# Substitutions in a minibinder against a colicin D immunity domain protein

The target is the colicin D immunity protein domain-containing protein from Companilactobacillus.

Target sequence: MGAINNKYRLLETNVLLDRFLTYREVFSEHFKTMKVIERGEALRYETYSRLADNYISNVHRFIKLCEDYIEKYHLENSQLTDKLNDYLMEVIDAISCLDTDHNVIDHSKLEKSKQKIHQKELEFMNAIGLLAN

Starting binder sequence: MSKHAKQIKELMRNAIEKIEELIEEGELSRGSLKFMAVAAESMFSVFYDKYPDDEEFAELYRKIKEIKESL

Every structure and binding outcome described here is a computational prediction, and none has been measured.

Trial 1. I8V and V38A trim two residues of the starting binder, our first parent: I8 in helix 1 grazes target E67 and N85, and V38 in helix 2 grazes target I56. The pair gives a large predicted gain and becomes the parent. V8 and A38 still only brush target N85 and I56, respectively, and binder M36 and M43 actually lose some packing, so the contacts do not explain the gain.

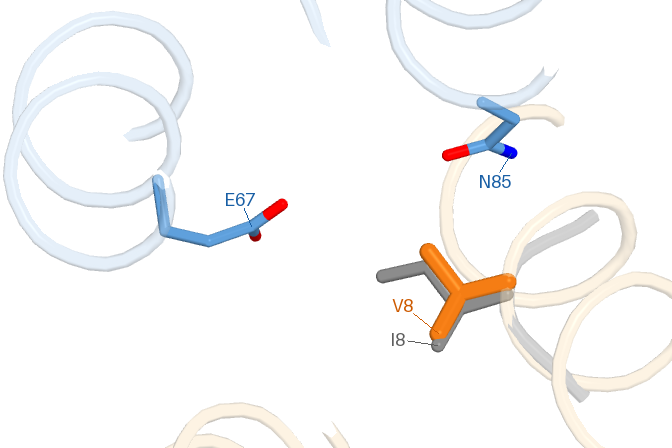
I8V beside target E67 and N85, with the old side chain gray, the new one orange and target residues blue. Throughout, dashed lines are the polar contacts of just the one model drawn; the text goes by what most predictions agree on, which may be fewer bonds.

Trial 2. A15G removes a helix 1 methyl group that just reaches target M89, while S32L replaces a helix 2 serine that rests on target S96 and hydrogen-bonds to the L98 backbone. Together they are predicted to diminish binding sharply. The variant cannot be placed reliably on the target. Glycine may loosen the helix, and leucine lacks serine's hydroxyl, so either could be responsible.

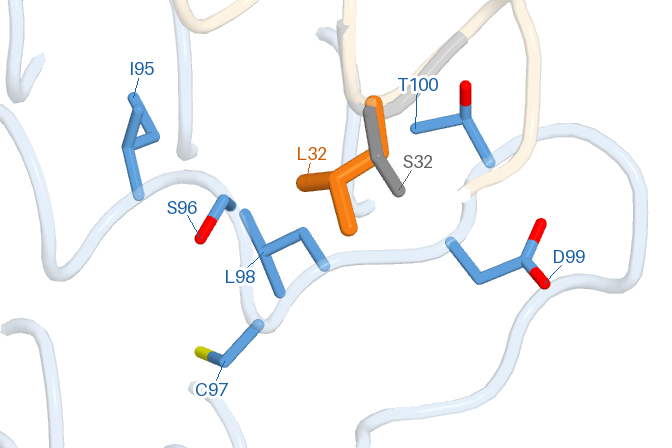
S32L overlaid on the parent's pose, along target residues I95 to T100.

Trial 3. A15I enlarges the same binder alanine, which lies at the edge of contact with target M89. This is predicted to boost binding, and the variant becomes the parent. I15 now packs against M89, which binder L11 also touches from one helical turn away. The larger aliphatic side chain probably fills a gap and extends the hydrophobic face of helix 1.

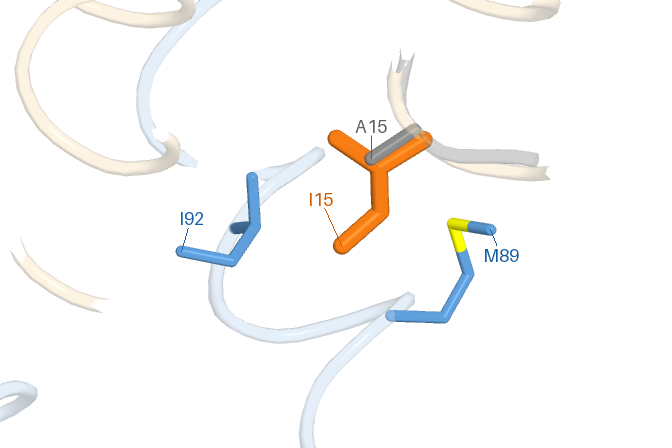
A15I with target M89 and I92.

Trial 4. S29K changes the serine in the loop before binder helix 2, which hydrogen-bonds to target D99. The result is a predicted loss, and the parent stays. K29 lies against D99 but forms neither a hydrogen bond nor a salt bridge. A short, well-placed hydroxyl seems to serve this carboxylate better than an opposite charge at the end of a flexible chain.

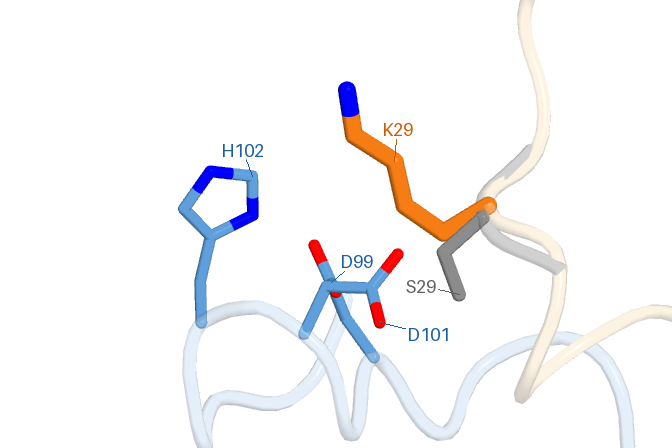
S29K near target D99, D101 and H102.

Trial 5. S32W replaces the serine that meets target S96 and the L98 backbone, and K50R replaces a helix 2 lysine salt-bridged to target E67. The predicted loss is large. W32 reaches target Y48, L98 and D99 but gives up the backbone hydrogen bond, while R50 adds salt bridges to target D68 and E71. Binder I15 and A39 come away from target M89 and I56, respectively. The indole may be levering the binder out of position, though the pair cannot isolate its effect.

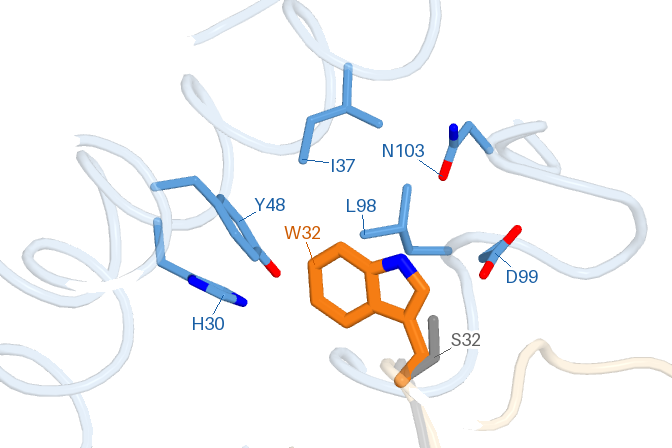
S32W with the parent overlaid on the new pose, near target Y48, L98 and D99.

Trial 6. I15G removes the side chain packed against target M89, and L28V shortens a binder loop residue that skims target S96. These substitutions are predicted to diminish binding greatly. Neither new residue keeps a persistent target contact, and binder L11 loses target L88. Given trial 3, lost packing at position 15 is a likely contributor, perhaps compounded by glycine's low helix propensity.

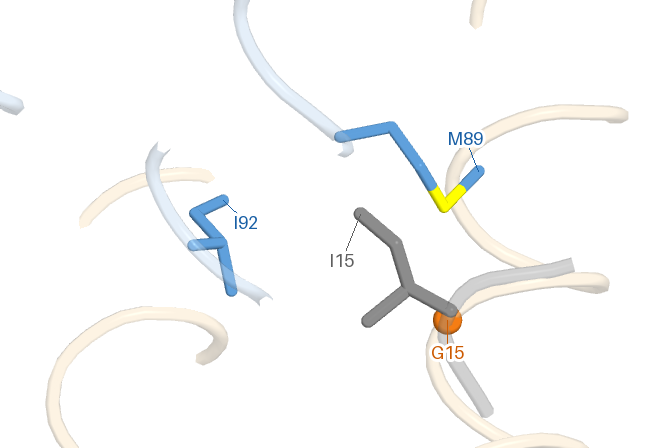
I15G opposite target M89 and I92.

Trial 7. K18Q neutralizes a helix 1 lysine paired with target D93, and F35L replaces a helix 2 ring seated among target S49, A52, I56, I95 and T100. A large predicted loss follows, with no dependable bound arrangement. Glutamine cannot make the salt bridge and leucine may fill the ring's site poorly, but their shares cannot be separated.

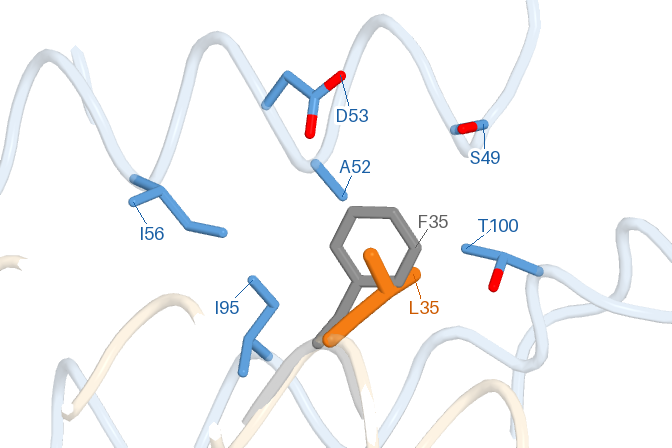
F35L overlaid on the parent's pose, among target S49, A52, I56, I95 and T100.

Trial 8. S32K changes only the binder serine that sits on target S96 and bonds to the L98 backbone. On its own it brings a large predicted loss. K32 touches target S96 and D99 and finds a salt bridge with D106, but the backbone bond is gone and binder L11 leaves target L88. All three long or bulky replacements here accompany losses, suggesting that this close approach to the target loop needs a small hydrogen-bonding residue.

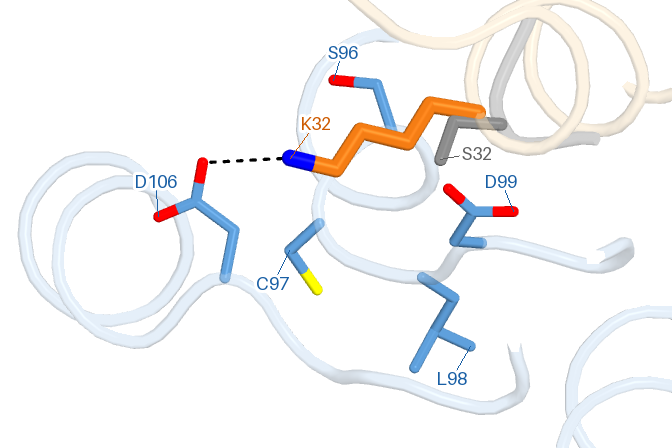
S32K with target S96, L98, D99 and D106.

Trial 9. K3G strips the side chain from a lysine at the start of helix 1, which leans on target N77 and also bonds to it through the binder backbone. The substitution is predicted to diminish binding. G3 keeps the backbone hydrogen bond but loses the packing. That contact, or the helical stability a non-glycine residue provides, probably accounts for the difference.

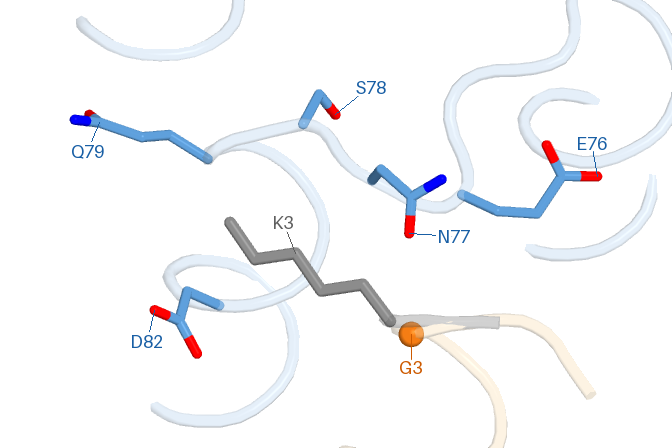
K3G beside target E76, N77 and D82.

Trial 10. K3L alters the same lysine on target N77, and F47W enlarges a helix 2 ring lying against target I63 and E67. Predicted binding is essentially unchanged, so the parent is retained. L3 preserves the N77 contacts and adds a main-chain hydrogen bond with target E76, while W47 additionally reaches target L88 and bonds to E67. Position 3 may need a side chain more than a charge, although opposing effects of the two substitutions could be cancelling.

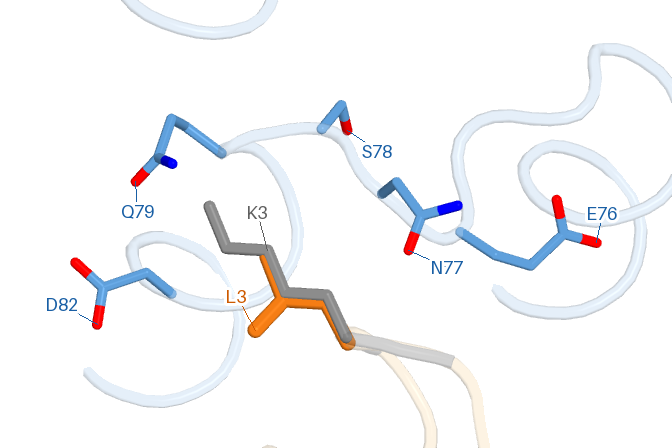
K3L next to target E76, N77 and S78.

Trial 11. H4N and Q7L both fall early in helix 1. Binder H4 nestles among target E67, I70, E76 and T81, hydrogen-bonding to E67 and T81, while binder Q7 touches target T81 and bonds to D82 and N85. The combination produces a large predicted loss, and no well-defined complex emerges. Asparagine may be too small to stand in for the imidazole, and leucine cannot reproduce glutamine's side-chain bond to D82.

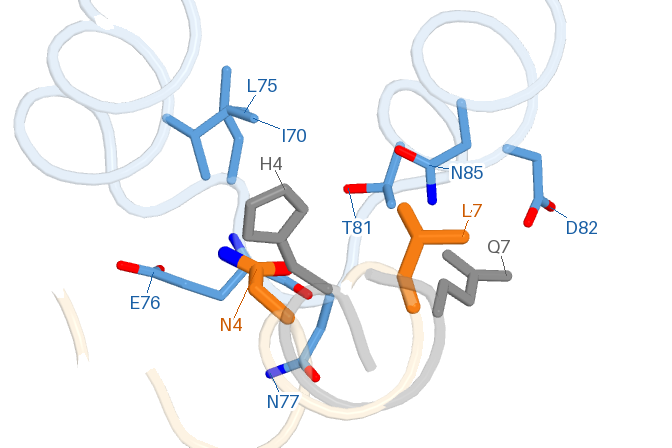
H4N and Q7L overlaid on the parent's pose, with target I70, E76, T81, D82 and N85.

Trial 12. A39R replaces a helix 2 alanine tucked against target I56 and I95, and Y51W replaces a loop tyrosine in glancing contact with target E67. They are predicted to diminish binding severely, leaving the binder's placement uncertain. Arginine is the likelier culprit, since a long charged chain is hard to accommodate where a methyl meets two isoleucines, but it is not tested alone.

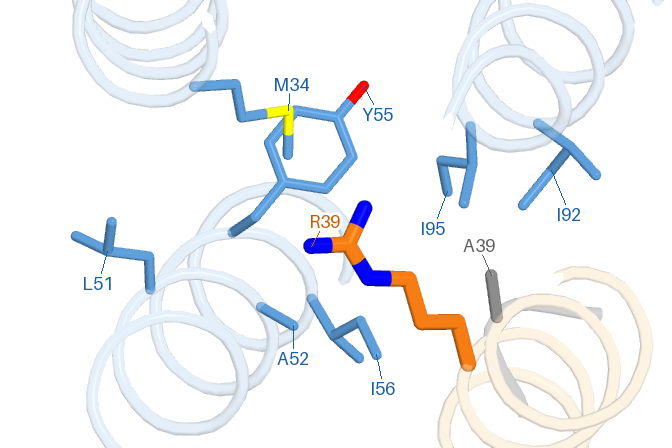
A39R among target A52, Y55, I56, I92 and I95.

Trial 13. Q7S shortens the glutamine that contacts target T81, D82 and N85, and K18T removes the lysine that pairs with target D93. Here too the predicted loss is large, and the pose is too uncertain to read. Both replacements may be too short to reach their acidic partners. Positions 7 and 18 have each changed only alongside another substitution, so their individual importance remains open.

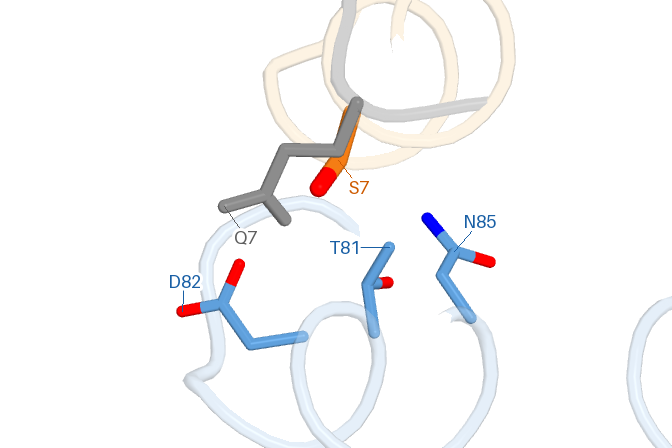
Q7S overlaid on the parent's pose, facing target T81, D82 and N85.

Trial 14. L11I reshapes a helix 1 leucine packed against target N85, L88 and M89, while F35H puts an imidazole in place of the phenyl ring among target S49, A52, I56, I95 and T100. The outcome is a large predicted loss. I11 no longer reaches L88, and H35 gains a hydrogen bond to T100 but leaves I56 and I95. Hydrophobic packing thins at both sites, and this trial alone cannot say which matters more.

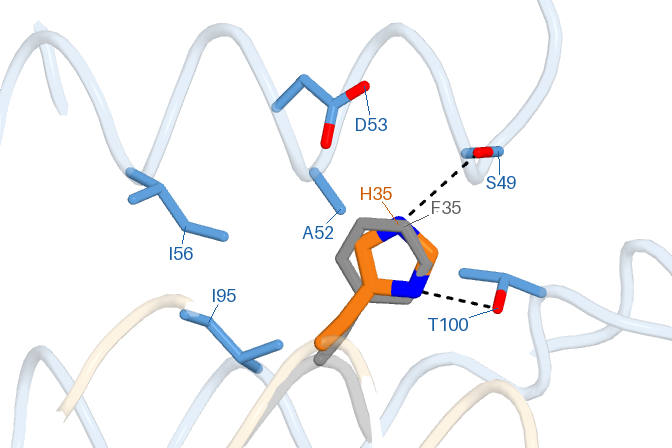
F35H with target S49, A52, I56, I95 and T100.

Trial 15. H4Y exchanges the binder histidine that bridges target E67 and T81 for a larger aromatic residue. This single substitution is predicted to diminish binding substantially. Y4 keeps the same packing partners and the E67 hydrogen bond, but loses the T81 bond and the main-chain bond with target E76. Binder S2 also loses E76. The longer ring probably pushes the binder's N-terminus away from this target loop.

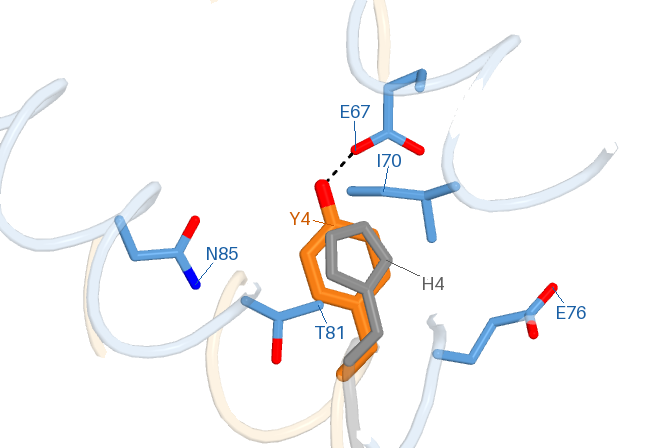
H4Y among target E67, I70, E76 and T81.

Trial 16. M36Q and M43F replace two helix 2 methionines, the first lying on target D93 and the second on target I63, L88 and I92. The pair incurs a large predicted loss. Q36 merely grazes target S96, while F43 picks up target I56 and V59 but loses L88, as does binder L11. A rigid ring may fit this hydrophobic surface less well than flexible methionine, and weaker packing at position 36 may add to the cost.

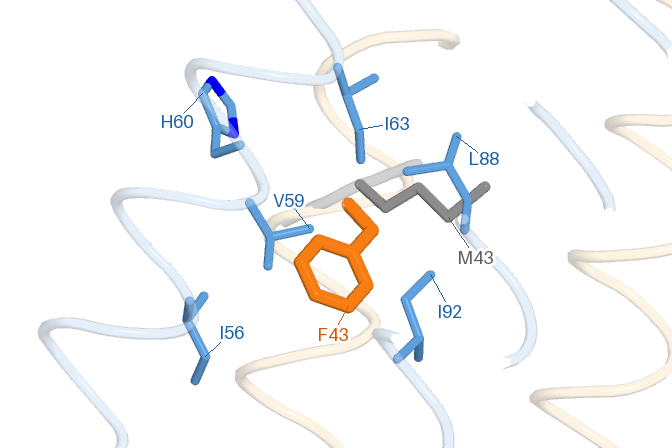
M43F facing target I56, V59, I63, L88 and I92.

Trial 17. F35D puts a carboxylate in place of the ring surrounded by target S49, A52, I56, I95 and T100. It is predicted to diminish binding drastically, and no convincing docked structure results. Aspartate removes most of the packing surface and would have to shed water to enter a largely nonpolar site, which probably explains the loss.

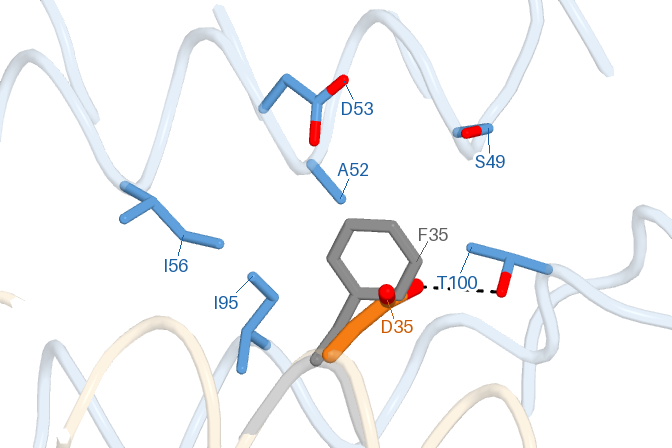
F35D near target A52, D53, I56, I95 and T100.

Trial 18. L11K introduces a charge at the binder leucine that lies across target N85, L88 and M89. There is a large predicted loss, with no settled binding mode. Lysine's ammonium group is probably ill suited to the hydrophobic L88 and M89 patch. Together with trial 14, this suggests that both leucine's nonpolar character and its shape matter.

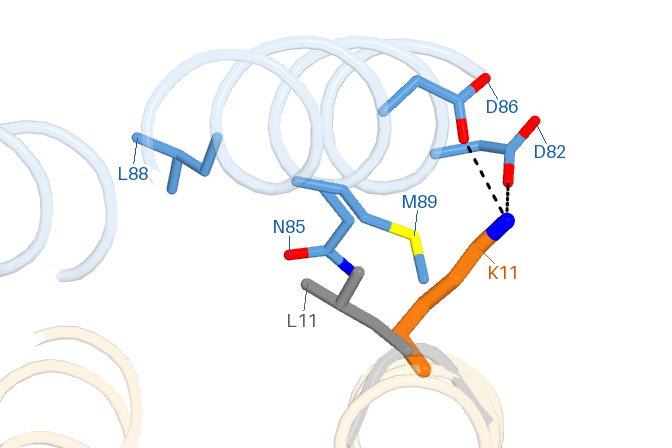
L11K opposite target N85, L88 and M89.

Trial 19. G31S adds a side chain at the start of helix 2, where glycine only skirts target T100 and D101, and F35H again replaces the ring among target S49, A52, I56, I95 and T100. The pair is predicted to boost binding and is carried forward. S31 packs against the target loop, hydrogen-bonding to D99 and the backbone of T100 and D101. H35 bonds to T100 and packs against target A52, I95, L98 and T100. The two may fasten this loop together, though neither can be credited alone. Histidine's acceptance here points toward L11I as the liability in trial 14, unless H35 depends on S31.

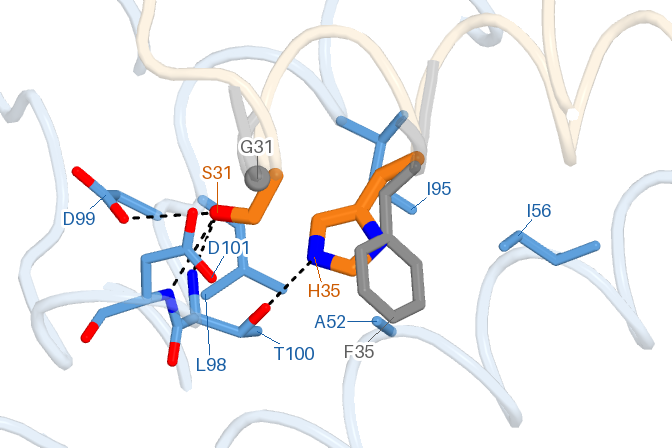
G31S and F35H with target A52, I95 and L98 to D101.

The best design overall is the trial 19 variant, which carries I8V, A15I, G31S, F35H and V38A. It shows a large predicted gain over the start, and its interface is modelled with confidence.

Final binder sequence: MSKHAKQVKELMRNIIEKIEELIEEGELSRSSLKHMAAAAESMFSVFYDKYPDDEEFAELYRKIKEIKESL

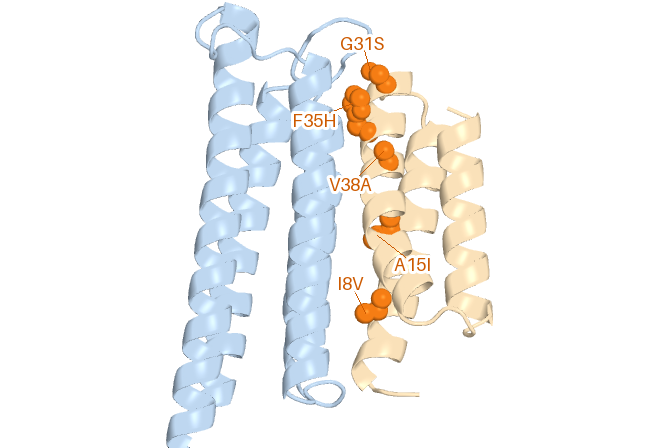
The final complex, with the target pale blue, the binder pale orange and side chains that differ from the start as orange spheres.

Along binder helix 1, the predictions favor a precise polar anchor followed by aliphatic packing. Histidine at position 4 links target E67 and T81 in a way tyrosine does not reproduce, and position 3 does better with a side chain to rest on target N77. Leucine at 11 and isoleucine at 15 cover the target's L88 and M89 patch. Binder Q7 and K18 are reasonable to keep, although the evidence comes from paired substitutions and the K18 salt bridge is absent from the final model.

Against the target's L98 to D101 loop, the predictions favor small hydrogen-bonding residues, namely serines at binder positions 29, 31 and 32. Position 35 suits a ring, with histidine alongside S31 the best combination tried. Further along helix 2, the best design keeps a small alanine at 39 and flexible methionines at 36 and 43, all against target I92. Binder S42, V46, F47 and K50 complete the interface along the target helix from H60 to E71, though none is tested alone.

The changes to avoid, by these predictions, are long or bulky side chains at binder positions 29 and 32, charges at 11, 35 and probably 39, and glycine at 3 and probably 15. Extra salt bridges do not rescue the variants that gain them, so this target appears to reward close fit and well-placed hydrogen bonds more than added charge.